Q: The target is a DUF1707 domain-containing protein from Nocardiaceae, possibly just one domain: MTDELPDRHRADVRAADADRALVAKLLSDALADGQLTLAEYDTRTAAAYKAKTYGELDVLTGDLALQPLAESVGGPDHERAVAIMSGFTRKGEWTVARRVDAIAFWGGGEFDFRQARFSAHEVTLNCVAIMGGIDITVPSTIGVEVRGAGIMGGFDHLSQTAAPNAPHLIVTGFAFWGGVGIKVKD

The starting design is a 68-residue minibinder: SKELFDGMREMLRNRLEMEKEEAREKKSPEEAARIIAELEEAERESLEAIDKLTAEVEAEEAAAAGNN

A model of the two together, with the target as the first chain:
């Protein structure tokens, strides 16, 4: 059994009117973006107003891409990844900016650094997970230091030393009613 | 956008208030105070993160909108 935090089994937690309203706004944005037909929008909006739990709301937006609100343009210096009732994934031969800000709010995200190209010797990944999760996979070949913390949530800690020339990843941020998970895998 | 971030803040505040009320109803006064203090710390950190995101997005939008 996992620990006894208030939203340990999120799908069964009851939603409030504000949660239903937020979902309705997200569905409207998806219609405007062309991700939903009008018929799909009508159906999902009706379901959102009838939803009683977070689980029922999650299925209505889980397949939508909420556009990264502010993914930084063109630079090795800064990138942003945002999941609001949605997800993001960075894996494969992606380029890691010197600073990456990741926010999962009622959503999830994934970073896989095993094939990543680092823009600098030292990069910072700031992870904020609020009612959501961010999963991080690192290879054994890079340095890792974790400075983040959980408040009623989990923030994995890992200290890993690598060769002097290898990249060094600093993970910071916080988790609340959710988690930041970090695992080593080659 | 401002409307999205305001929605996130409202949702967070409403959920936290529900949890504080539950603690007051179901726990001893001492235990409720501890839980509420933890919730208020989490609220402060979460709102600060959302505020920082808001400011960064607004600055980027302003820069993008500044083309002639």

Where do they meet?

A: Binder helix 1 lies against target Leu22, Ile84, Phe105 and Trp177. Helix 2 covers target Ile130, Ile151, Met152, Phe174 and Phe176, and forms salt bridges with target Arg80. All structures and outcomes here are computed, and none is experimentally confirmed. Residues belong to the binder unless assigned to the target.

Q: What does the first step, p.Met11Val with p.Ile50Val, do?

A: It is predicted to boost binding and becomes the current lead. The compact Val11 keeps methionine's contacts with target Asp19, Leu22, Phe105 and Trp106, and adds target Ala18 and Met131. Arg15 gains a hydrogen bond to target Tyr54. Position 50 makes no steady contact either way, though the pairing leaves each mutation's share unknown.

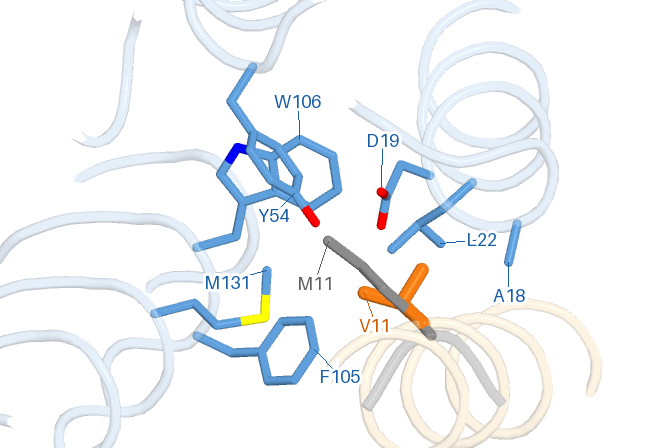
p.Met11Val near target Leu22, Phe105 and Met131, with the old side chain gray, the new one orange and target residues blue. In every panel, a dashed line is a polar contact in that particular model; the text follows the consensus of the predictions, so the two can differ.

Q: What about p.Leu12Lys with p.Glu60Asp?

A: That ranks far worse, and the binder cannot be placed reliably. Leu12 rests on target Phe176, so lysine may force a charge into a nonpolar spot. The shorter aspartate might also miss Glu60's salt bridge to target Arg80.

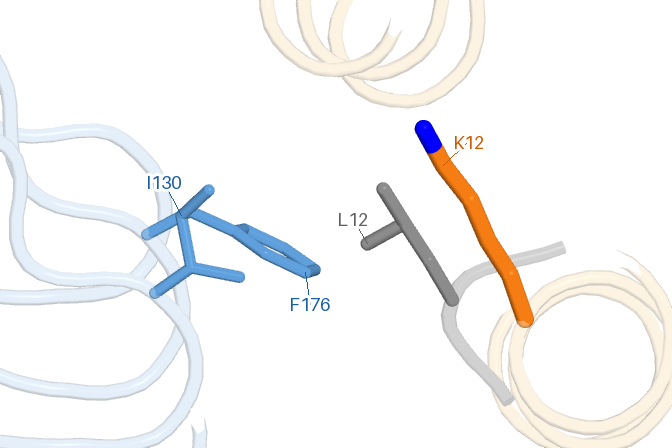
p.Leu12Lys laid onto the earlier pose, beside target Ile130 and Phe176.

Q: And p.Leu16Phe with p.Leu53Phe?

A: Predicted binding is reduced. Position 16 still meets target Phe176, while position 53 trades target Arg80 for Ile84. Ser46 loses target Ile130, hinting that the added bulk shifts helix 2.

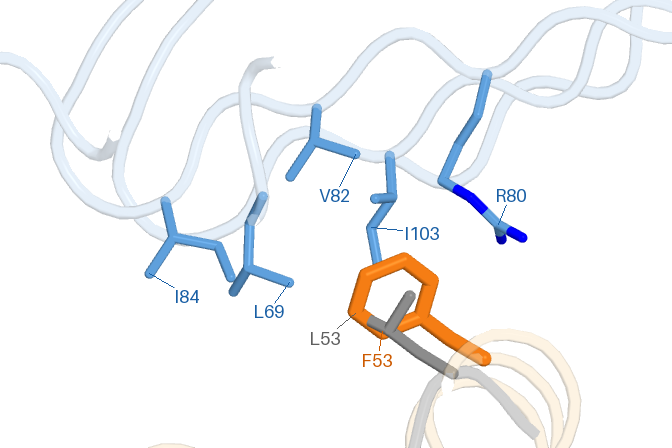
p.Leu53Phe among target Arg80, Val82, Ile84 and Ile103.

Q: How do p.Leu39Tyr and p.Ala42Leu fare together?

A: They give a poorer predicted binder. Tyr39 adds target Ile151 and Leu42 adds target Phe174, with their old contacts intact. Those gains don't explain the decline, although crowding is possible.

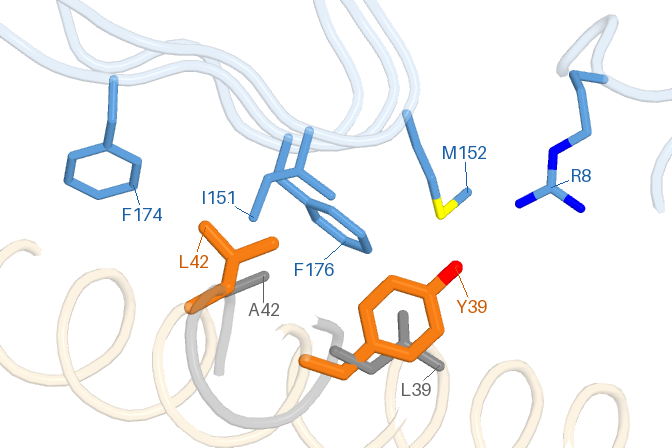
p.Ala42Leu and p.Leu39Tyr with target Ile151, Met152, Phe174 and Phe176.

Q: What happens with p.Met8Ala and p.Val11Tyr?

A: Predicted binding falls sharply, leaving no trustworthy arrangement of the complex. Alanine probably cannot reach target Ile84 and Phe105 as Met8 does, and tyrosine may overfill the niche around Val11. Either could be responsible.

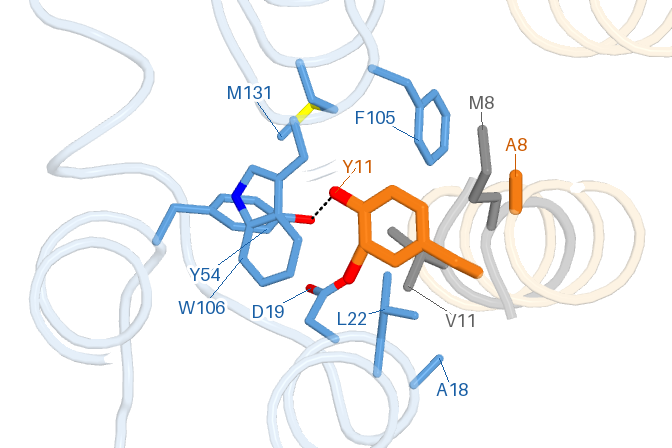
p.Val11Tyr and p.Met8Ala with target Leu22, Phe105 and Trp106.

Q: And p.Glu45Met alone?

A: Predicted binding is essentially unchanged, so the current lead stays. Both side chains lie against target Phe174, suggesting that glutamate's nonpolar stem already suffices.

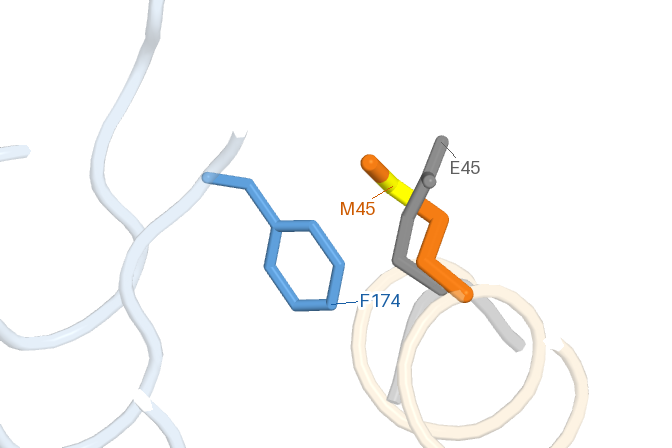
p.Glu45Met beside target Phe174.

Q: What about p.Leu12Ile with p.Val50Ile?

A: This step ranks better, and both mutations enter the current lead. Position 12 moves from target Phe176 to Phe105 and Ile130, while the restored Ile50 just grazes target Ile130. Isoleucine branches closer to the backbone than leucine, which may suit this hydrophobic patch.

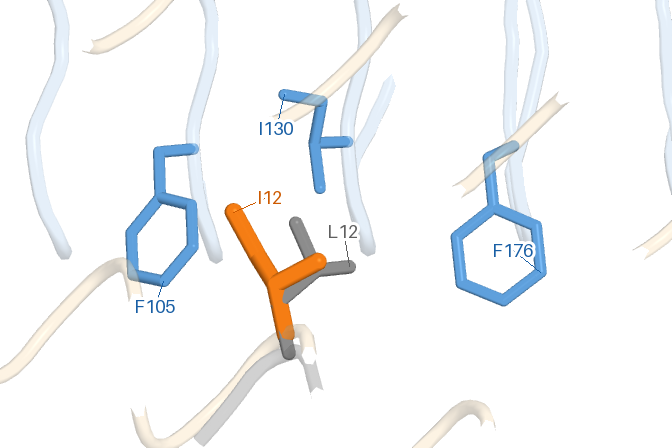
p.Leu12Ile with target Phe105, Ile130 and Phe176.

Q: What do p.Ile12Leu and p.Ser46Ala do?

A: They are predicted to diminish binding. Leu12 returns to target Phe176, giving up target Phe105 and Ile130, whereas Ala46 keeps serine's partners. That fits a preference for Ile12, though losing the serine hydroxyl could also matter.

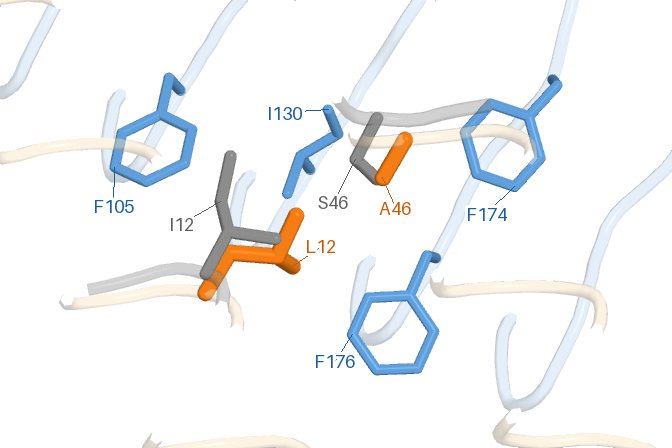
p.Ser46Ala and p.Ile12Leu with target Phe105, Ile130, Phe174 and Phe176.

Q: How about p.Arg15Glu with p.Val57Ala?

A: The pair ranks far worse, and its placement is uncertain. In the current lead, Arg15 hydrogen-bonds to target Tyr54 and lies against target Phe176 and Trp177, while Val57 touches target Leu69. A shorter, oppositely charged residue at 15 and a smaller one at 57 may forfeit these contacts.

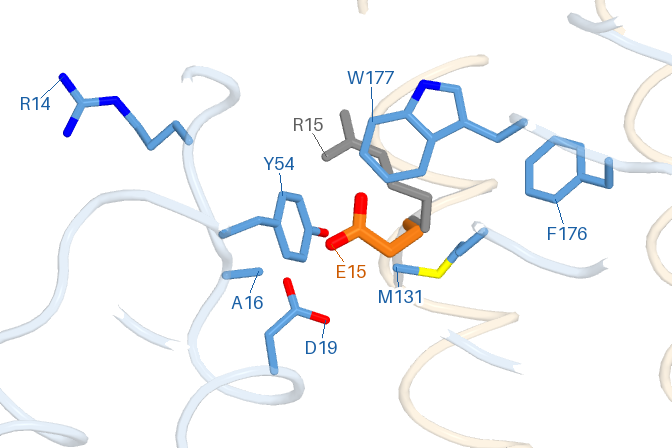
p.Arg15Glu laid onto the earlier pose, near target Asp19, Tyr54 and Trp177.

Q: And p.Arg15Tyr by itself?

A: It is a much poorer predicted binder, again without a dependable placement. Here the loss traces to position 15 alone. A rigid ring apparently cannot replace arginine's flexible reach and charged, hydrogen-bonding tip.

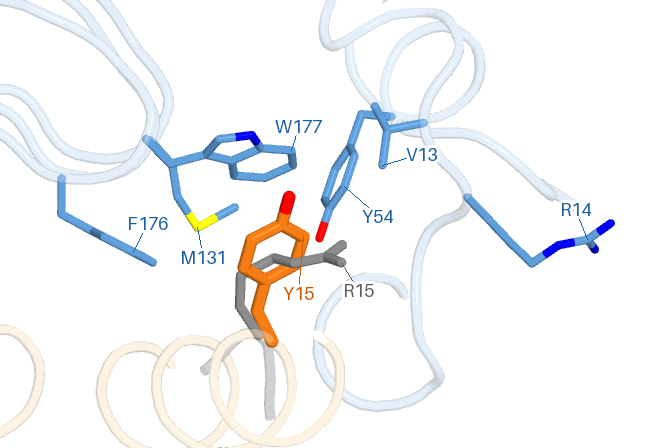
p.Arg15Tyr laid onto the earlier pose, near target Tyr54, Phe176 and Trp177.

Q: What does p.Ala42Gly do?

A: It is predicted to stabilize the complex and joins the current lead. Alanine sits against target Ile151 and Phe176, which glycine only brushes. Elsewhere, Leu16 moves from target Phe176 to Trp177, and Glu19 gains a hydrogen bond to that tryptophan, although Arg15 loses target Tyr54 and Phe176. Glycine usually costs helix stability, but removing the methyl group may let the binder settle differently.

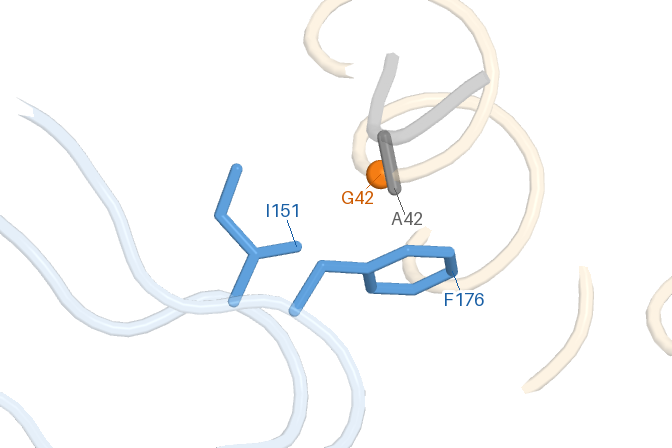
p.Ala42Gly beside target Ile151 and Phe176.

Q: And p.Arg15Asn with p.Leu53Trp?

A: This variant ranks worse. Asn15 keeps target Trp177 and hydrogen-bonds to target Tyr54, but loses target Met131. Trp53 adds target Ile84, while Glu19 loses its hydrogen bond to target Trp177. The losses along helix 1 may outweigh the gains.

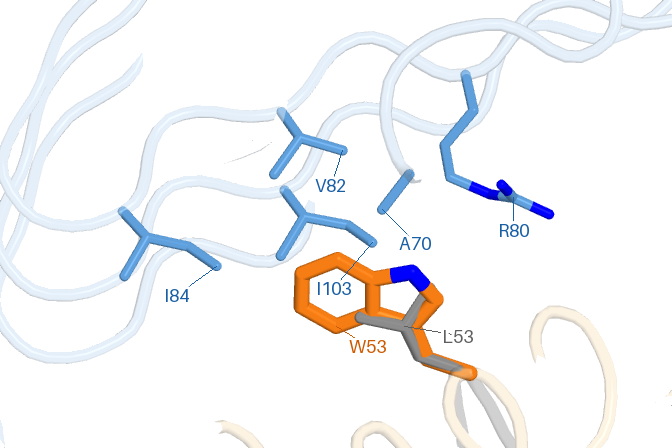
p.Leu53Trp among target Arg80, Val82, Ile84 and Ile103.

Q: What comes of p.Glu41Leu?

A: It ranks about level and is not kept. Either residue touches target Ile151, so extra hydrophobicity seems to offer little here.

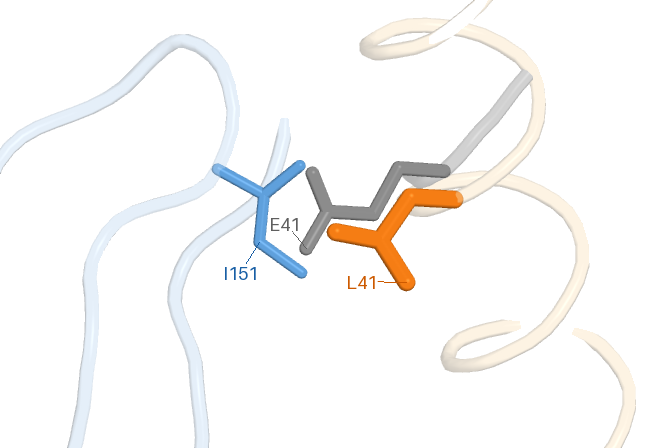
p.Glu41Leu beside target Ile151.

Q: And p.Glu10Gln with p.Glu45Met?

A: Predicted binding hardly changes, and the current lead stands. Gln10 touches target Ala18 more lightly, and Met45 keeps target Ile151 and Phe174. Neither negative charge appears essential.

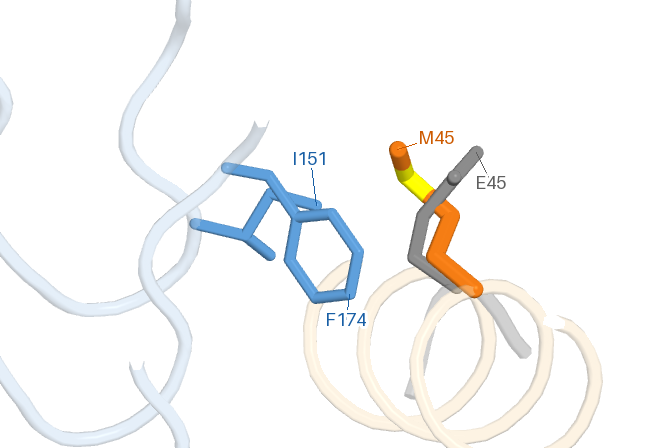
p.Glu45Met with target Ile151 and Phe174.

Q: How do p.Arg15Trp and p.Leu39Val fare?

A: They are predicted to destabilize the complex greatly. Trp15 picks up target Val13 and Tyr54 but leaves target Trp177. The shorter Val39 retains target Met152 while losing target Phe176 and Trp177. Leu16's contact and Glu19's hydrogen bond with that tryptophan also disappear, so uncovering it plausibly contributes.

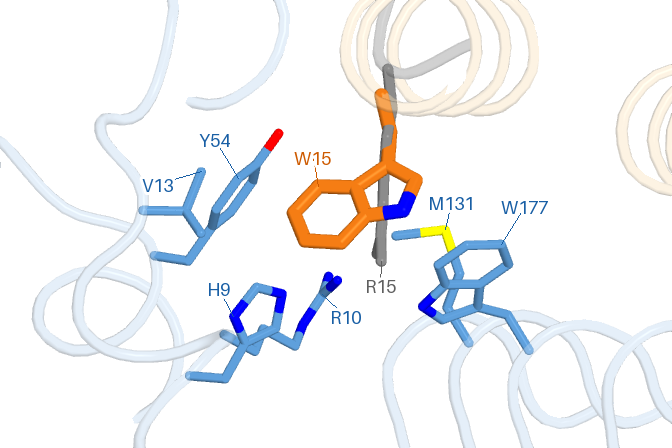
p.Arg15Trp with target Val13, Tyr54, Met131 and Trp177.

Q: What about p.Asn14Glu with p.Gly42Ala?

A: Predicted binding is greatly reduced. Glu14 gains a hydrogen bond to the backbone of target Ala18, but sits near target Asp17, which may repel it. With alanine back at 42, Leu16's contact and Glu19's hydrogen bond with target Trp177 are lost, so both mutations may contribute. Arg15 regains target Tyr54, evidently without compensating.

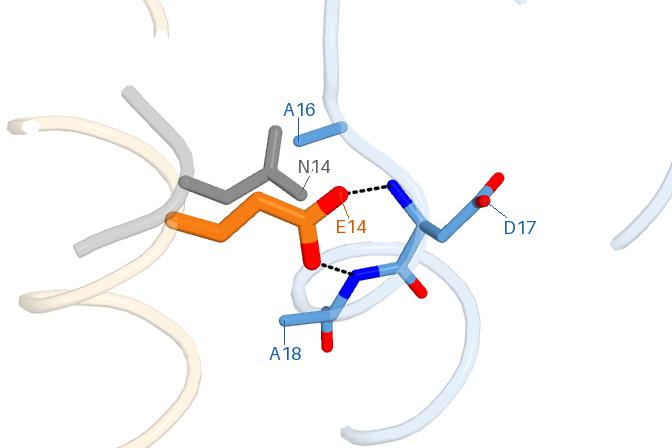
p.Asn14Glu beside target Ala16, Asp17 and Ala18.

Q: And p.Gly7Leu with p.Glu19Lys?

A: They rank about the same as the current lead, which stays. Where glycine only skims target Leu22, Leu7 contacts target Ala21, Leu22 and Lys25. Lys19 lacks the hydrogen bond to target Trp177, so a gain and a loss may cancel.

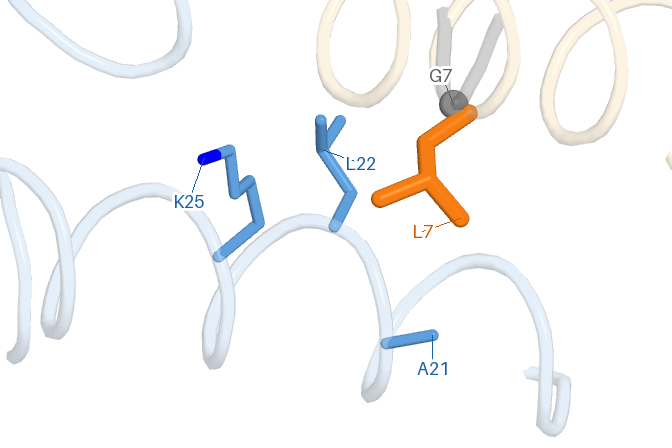
p.Gly7Leu with target Ala21, Leu22 and Lys25.

Q: What does p.Glu56Trp do?

A: It leaves predicted binding roughly unchanged and is not adopted. Trp56 lies against target Leu69 and Arg80, but the salt bridges from positions 56 and 60 to that arginine both vanish. New packing may offset the lost charge pairing.

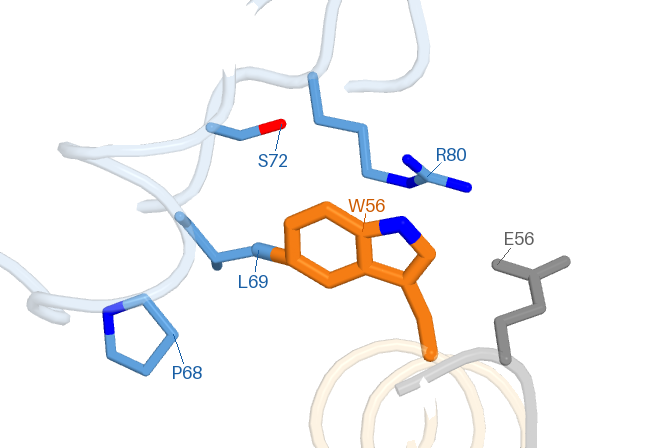
p.Glu56Trp near target Leu69 and Arg80.

Q: Which design ranks best overall?

A: The one carrying p.Met11Val, p.Leu12Ile and p.Ala42Gly, with position 50 back at isoleucine. It is a far better predicted binder than the start: SKELFDGMREVIRNRLEMEKEEAREKKSPEEAARIIAELEEGERESLEAIDKLTAEVEAEEAAAAGNN

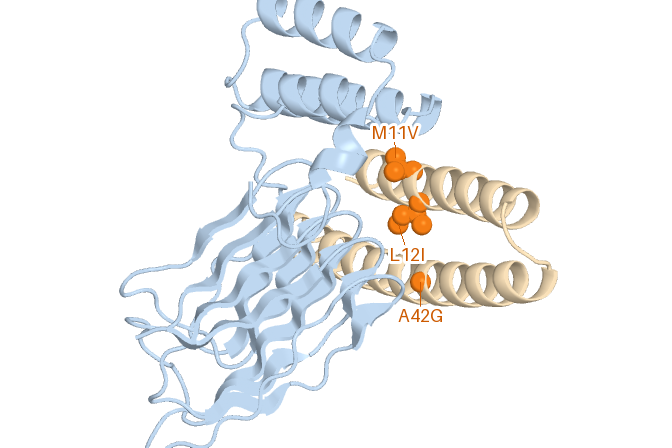
The whole final complex, with the target pale blue, the binder pale orange and side chains that differ from the start as orange spheres.

Q: What does this target want from a binder?

A: The predictions favor a closely fitted, mostly nonpolar face. On helix 1, that means Leu4 and Met8 against target Ile84, and compact, branched Val11 and Ile12 against target Phe105. Arginine is preferred at 15, where it joins Ile12, Leu16, Leu39 and the hydrogen-bonding Glu19 around target Trp177. On helix 2, they favor glycine at 42 and leucine at 39 and 53. Glu56 and Glu60 pair with target Arg80, though positions 41, 45 and 56 accept nonpolar replacements without clear gain.

They disfavor tyrosine at 15 and, on evidence from paired mutations only, the other replacements there, lysine at 12, glutamate at 14, shorter side chains at 8 or 39, and extra bulk at 11, 16, 39, 42 or 53. Added contacts alone do not reliably improve predicted binding.